# Shaping a nanobody to an aromatic face of a bleomycin resistance protein

The site on this bleomycin resistance protein from Armatimonadota mixes aromatic side chains on strands and loops with polar and acidic groups. A binder must cover the greasy rings without burying polar atoms unpaired.

Target sequence: MANSQPIQNVFPQLRITDWSRAHRFYVEGLGFQVDWIHRFAPDMPVFAQVSREGRALFLTEHAGDCQVGGAAYIVLDNLDAFYQEVCQRGVTQPEPPEETPWGRREMTLKDPDGNTLRFAAPLETQ

Starting nanobody (VHH): QVQLQESGGGLVQPGGSLRLSCAASGSTSSIFFIGWYRQPPGKQREWVATIRYNGGLYYADSVKGRFAISRDNAKNTVYLQMNDLKPEDTAVYYCNAWGFGKDSWGQGTQVTVSS

Folding the sequences together gives this model.
């Protein structure tokens, strides 16, 4: 299949400790979709990929993969629309986006495991 | 796509040992997990052991202390050393590779533990 869009070559990997809680935050709260989930067996840790607007993350319950309290910086096309959607979904209540000294709008969230998600959009260009 | 070829199955007496091999070829850099499942006669396939890309080892409770999974990265081969075999270990053993939402399975190799 011809690839007419950028393929993500770097995936942020974040440690989670409970898939149901992460699903509520990322999917129900932030509007990410689940691309795939893996378990070795029913009682074993989850390893999953979630994405929104083509930006993908790995979420892992496997302790050997990484530690809680990680971070990801995620650029979106329309941050204010994202903020309004998150508020409407009602799972988490972020602070509104703010303009930064370096010329971007940004919004920061913490997931239930203390991972920091910084969402950003460039200021509109002429 | 990943192709997997198992070998090393056979008939062994209780308390004996066997070593299974799984040779991987194709898009092997996309593998996150590679390991072994087994299907006992008349039962559902069950997980046995897995090695992760970072070297982490995981075992089902039923085989801990008796089975050891290992990897030869130069040969793209994963091994399952099975010691102290019991009749309950009788099954078709399948190699499985997983990455980016896709399974690849081998054809299976029969292990029979019987006197």
């Amino acid at each position: 299949m011809a690839n007419s869009q950028p393929i993500q070559n770097v995936f942020p990997q974040l440690r989670i400790t409970d898939w149901s809680r992460a699903h509520r935050f990322y999917v129900e709260g932030l509007g990410f979709q689940v691309d795939w989930i893996h378990r070795f067996a029913p009682d074993m840790p989850v390893f999953a990929q979630v994405s929104r607007e083509g930006r993908a993350l790995f979420l892992t319950e496997h302790a050997g993969d990484c530690q809680v309290g990680g971070a990801a910086y995620i650029v979106l096309d329309n941050l204010d629309a994202f903020y309004q959607e998150v508020c409407q979904r009602g799972v988490t209540q972020p602070e509104p986006p703010e303009e930064t000294p370096w010329g971007r709008r940004e919004m920061t969230l913490k997931d239930p495991d203390g991972n920091t998600l910084r969402f950003a959009a460039p200021l509109e260009t002429q | 796509q990943v192709q997997l070829q198992e070998s090393g199955g056979g008939l062994v007496q209780p308390g004996g040992s066997l070593r299974l091999s799984c040779a991987a070829s194709g898009s092997t850099s996309s593998i996150f997990f590679i390991g072994w499942y087994r299907q006992p006669p008349g039962k559902q396939r069950e997980w046995v052991a897995t090695i992760r890309y970072n070297g982490g080892l995981y075992y089902a409770d039923s085989v801990k202390g008796r089975f050891a999974i290992s990897r030869d990265n130069a040969k793209n081969t994963v091994y399952l050393q099975m010691n102290d075999l019991k009749p309950e270990d009788t099954a078709v053993y399948y190699c499985n590779a997983w990455g980016f939402g896709k399974d690849s399975w081998g054809q299976g190799t029969q292990v029979t533990v019987s006197s």

Numbering is sequential along each chain, not by an antibody scheme. All structures and outcomes here are computed, not measured.

Initially, binder F32, F33, W98 and F100 cover the target's aromatic face, framework Y37 and W47 meet the loop around target F40, and binder R52 engages target H62 and D65.

## Round 1: R52Q, Y53K, W98L, F100I

R52Q and Y53K in CDR2, with W98L and F100I in CDR3, give a far poorer predicted binder. The model cannot place it reliably. Losing the salt bridge to target D65 and the rings against target H38, F11 and F58 may be too much at once.

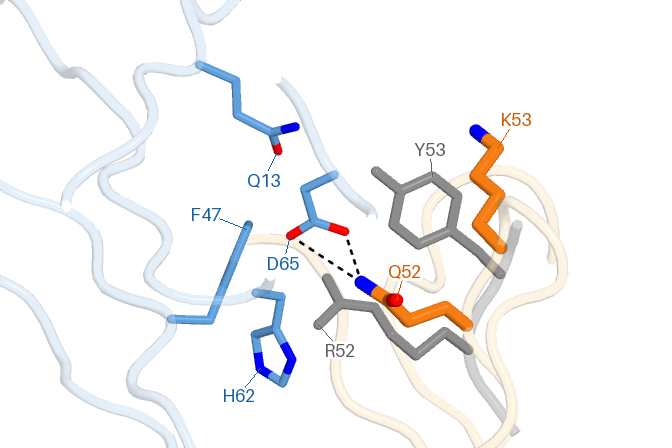
R52Q and Y53K near target Q13, F47, H62 and D65, with old side chains gray, new ones orange and target residues blue. Here and below, any dashes link polar atoms that lie close in one sampled model; a bond that most other predictions lack is treated as absent in the text.

## Round 2: T50P, R52D, Y53L

The CDR2 mutations T50P, R52D and Y53L leave predicted affinity about level, and are not kept. Position 52 trades target H62 and D65 for F40, which P50 still touches, while L53 reaches target F47. New nonpolar contact may offset the lost salt bridge.

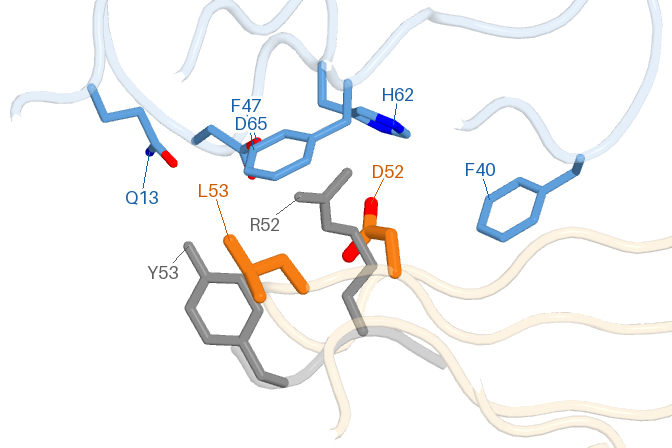
R52D and Y53L near target F40, F47, H62 and D65.

## Round 3: F33L, Y58S

With F33L in CDR1 and Y58S in CDR2, the design comes out behind in the prediction. Binder F33 spans target H38, F40 and F47, whereas leucine reaches only H38. S58 still meets target F40, but presumably covers less of it.

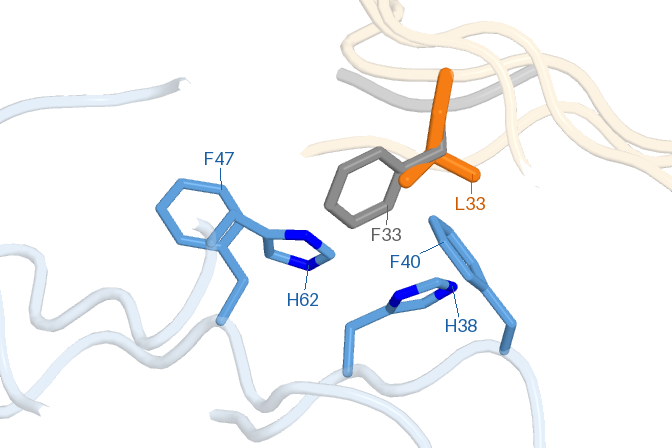
F33L near target H38, F40 and F47.

## Round 4: R52D, Y58G, F100R

Combining R52D, Y58G and F100R is computed to be unfavorable. Positions 52 and 58 lose their hold on the target. Binder F100 lies against target F11 and F58, but arginine only grazes F11 and W36, suggesting that charge suits this patch poorly.

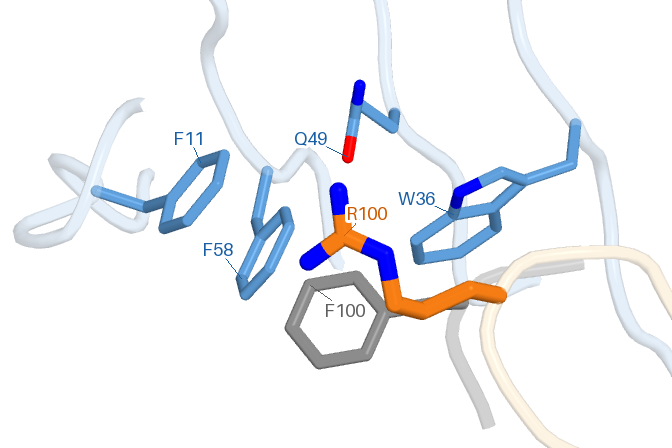
F100R near target F11, W36 and F58.

## Round 5: T50V, G56L, Y58M, F100M

Predicted affinity is higher with T50V, G56L, Y58M and F100M, and this becomes the working design. V50 meets target F40 with a methyl in place of a hydroxyl, M58 adds target H62 to F40, and M100 retains target F11 and F58. L56 makes no stable contact. Flexible nonpolar side chains may fit these rings well, though no single mutation can be credited.

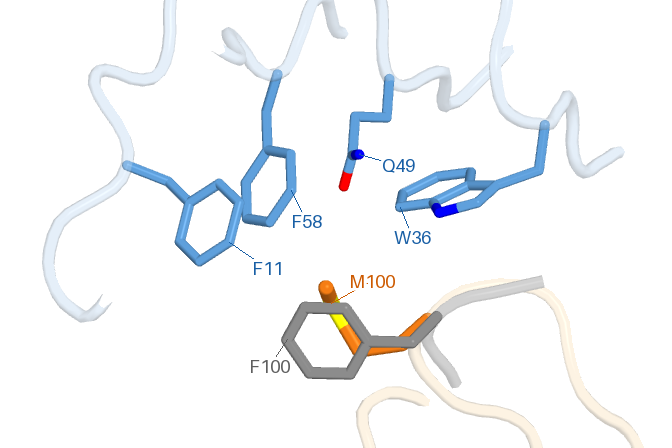
F100M near target F11, W36 and F58.

## Round 6: F32H, G101D

F32H in CDR1 and G101D in CDR3 make the design less likely to bind, by the model. Histidine keeps target F47 but loses F58, and D101 sets a carboxylate against target W36. Both plausibly bring unwelcome polarity to the aromatic face.

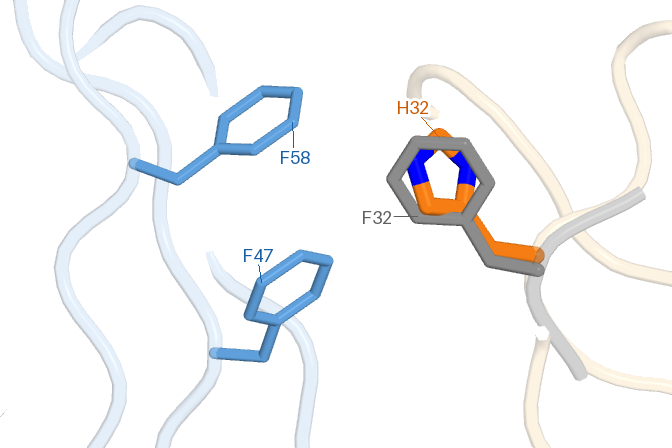
F32H near target F47 and F58.

## Round 7: R52W, Y53R, N54Y, G101R

The set R52W, Y53R, N54Y and G101R lowers predicted affinity. W52 touches target F40, F47, H62 and D65, R53 takes over the salt bridge, and R101 meets target W36. However, binder N54's hydrogen bonds to target G64 and D65 disappear, and binder F33 leaves target F47. These exchanges do not clearly explain the decline.

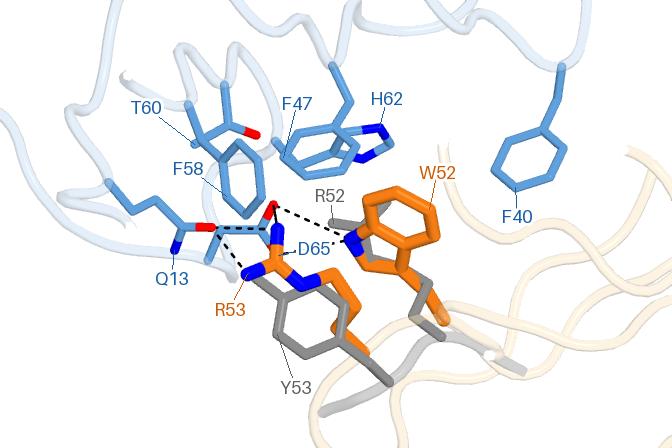
R52W and Y53R near target Q13, F40, F47, H62 and D65.

## Round 8: S29I, Y53F, L57T

S29I in CDR1, with Y53F and L57T in CDR2, falls far behind in the prediction. In the working design, Y53 hydrogen-bonds to target Q13 and D65; here phenylalanine makes no lasting contact. Positions 29 and 57 stay off the target, yet binder F32 loses target F47 and F58, and binder M58 loses F40, suggesting a wider shift.

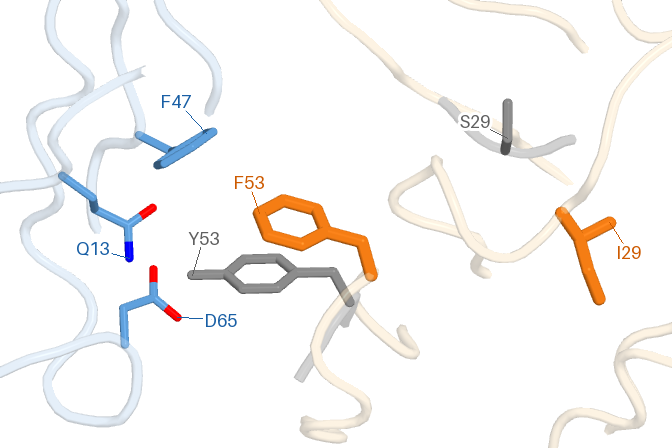
Y53F and S29I, shown with target Q13, F47 and D65.

## Round 9: F32Q, M100P

Pairing F32Q with M100P is computed to be strongly unfavorable. Glutamine gives up target F58, keeping only F47, while proline exchanges target F11 for W36. A polar amide among the rings and a constrained CDR3 backbone could each contribute.

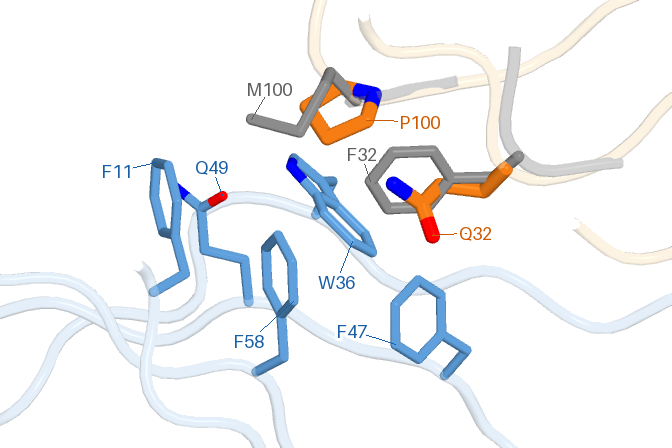
M100P and F32Q near target F11, W36, F47 and F58.

## Round 10: F32Y, V50W, Y53V

F32Y, V50W and Y53V yield a much poorer predicted binder. Y32 adds target W36 and W50 adds target H62, but V53 loses Q13 and D65. Binder R52's hydrogen bond to H62 also goes, as does binder M58's contact with F40. The bulky tryptophan may crowd its neighbors.

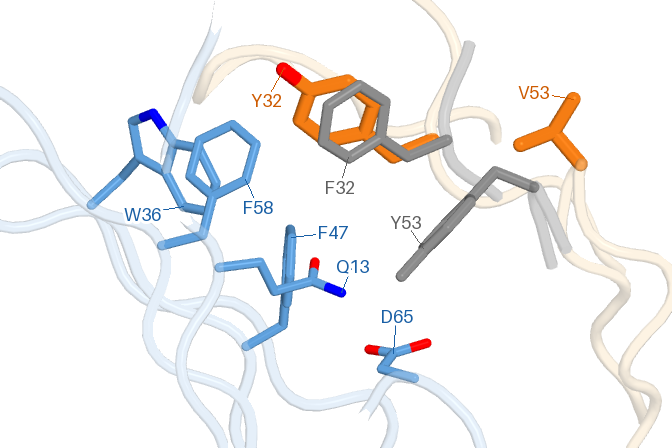
F32Y and Y53V near target Q13, W36, F47, F58 and D65.

## Round 11: Y53F, N54G, D103E

With Y53F and N54G in CDR2 and D103E in CDR3, the variant comes out ahead in the prediction and becomes the working design. Positions 53 and 54 surrender their hydrogen bonds, but F53 now rests against target F47 and D65, and binder R52 gains target F40. Position 103 remains out of contact. Y53F also appears in round 8, so context seems to matter: glycine may let the loop seat the ring.

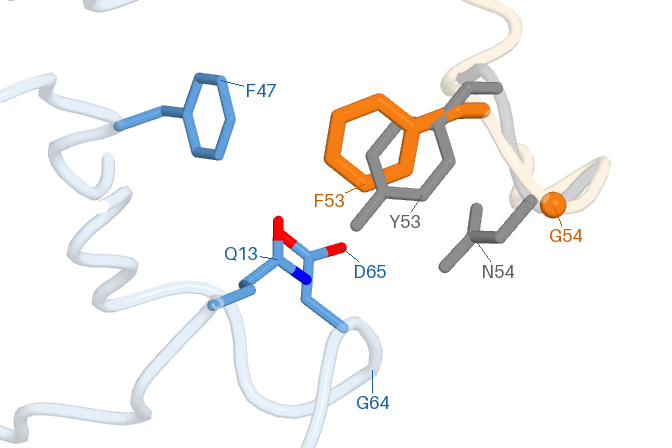
Y53F and N54G near target Q13, F47, G64 and D65.

## Round 12: F32Q, R52G, F53I, G101T

Predicted affinity is far lower with F32Q, R52G, F53I and G101T. No trustworthy pose emerges, so the cause is uncertain, but the mutations remove two rings that meet target F47 along with the salt bridge to D65.

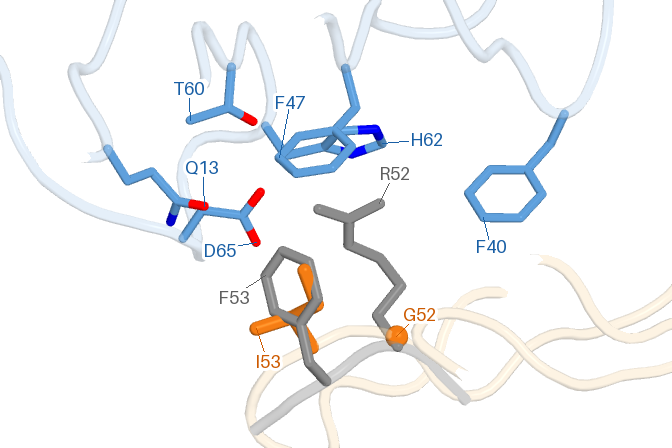
F53I and R52G laid onto the earlier design's pose, near target F40, F47, H62 and D65.

## Round 13: F32L, F33M, V50A

F32L, F33M and V50A are computed to be roughly neutral, and the working design stands. L32 keeps target F47 without F58, M33 preserves target H38, F40 and F47, and A50 still touches F40. Since histidine and glutamine at 32 also keep only F47, staying nonpolar may matter more than reaching F58.

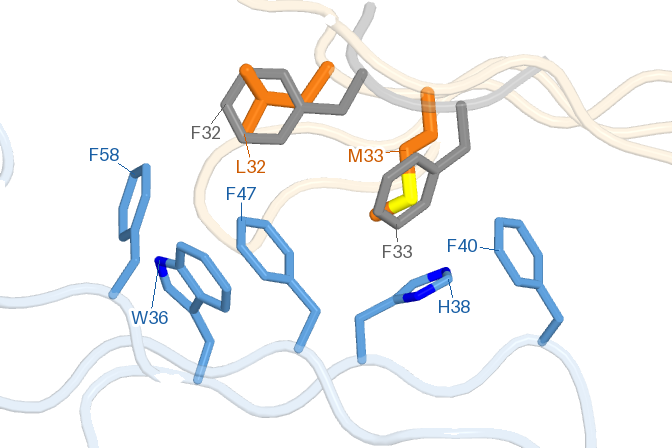
F33M and F32L near target H38, F40, F47 and F58.

## Round 14: S30F, W98G

S30F in CDR1 and W98G in CDR3 produce a better predicted binder, and both are carried forward. Tryptophan's contacts with target W36, H38 and F47 vanish, and F30 makes no stable one. Binder F33 also loses F47, M58 loses F40, and R52 loses its hydrogen bond to H62. The contacts do not explain the gain.

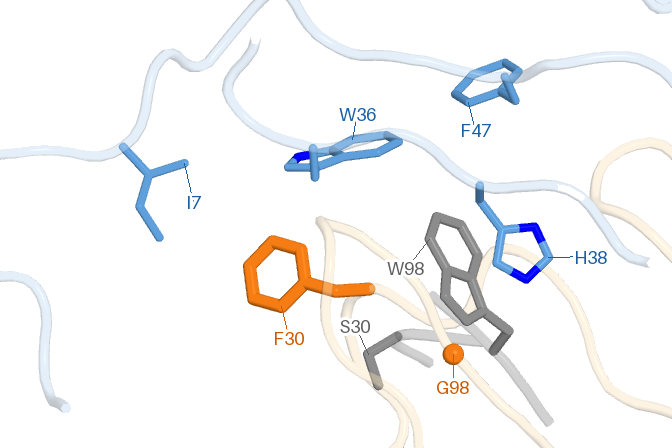
W98G and S30F, shown with target W36, H38 and F47.

## Round 15: F33H, L56S, G101I

After F33H, L56S and G101I, the design is far less likely to bind, by the model. H33 keeps target H38 and F40 but is more polar, S56 loses leucine's contact with target G64, and I101 makes none. New hydrogen bonds from binder M100's backbone to target W36, and binder E103 to target H38, apparently cannot compensate.

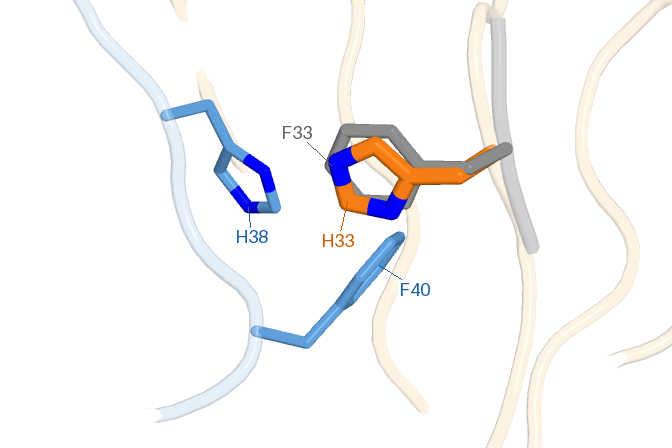
F33H near target H38 and F40.

## The resulting design

The best design comes from round 14 and carries S30F, T50V, Y53F, N54G, G56L, Y58M, W98G, F100M and D103E. Its predicted affinity is far higher than the starting nanobody's, and its modelled interface is confident.

Final sequence: QVQLQESGGGLVQPGGSLRLSCAASGSTSFIFFIGWYRQPPGKQREWVAVIRFGGLLMYADSVKGRFAISRDNAKNTVYLQMNDLKPEDTAVYYCNAGGMGKESWGQGTQVTVSS

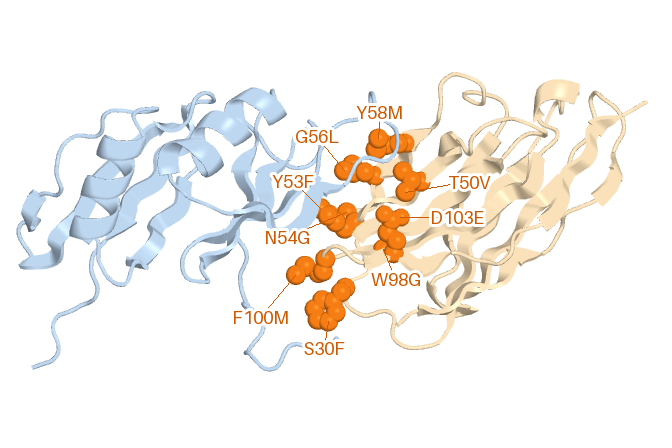
The final complex, with the target pale blue, the binder pale orange and side chains that differ from the start as orange spheres.

## What this target asks of a binder

The predictions favor nonpolar cover for the target's rings: binder F32 against W36, F47 and F58, F33 against H38 and F40, and M100 against F11 and F58. Leucine at 32 and methionine at 33 appear tolerable. Target F40 is enclosed by binder W47, V50 and R52, while binder Y37 hydrogen-bonds to its backbone; neither framework residue is varied here.

At the polar edge, the favored arrangement pairs binder R52 with target D65, though the salt bridge appears replaceable. Binder F53, alongside G54, meets target F47 and D65, while L56 and M58 cover target G64 and H62. Position 98 needs no large ring in this setting.

The predictions discourage polar side chains at 32 and 33, arginine or proline at 100, tryptophan at 50, and replacing G101. Each of these is seen only alongside other mutations, so the individual preferences remain inferences.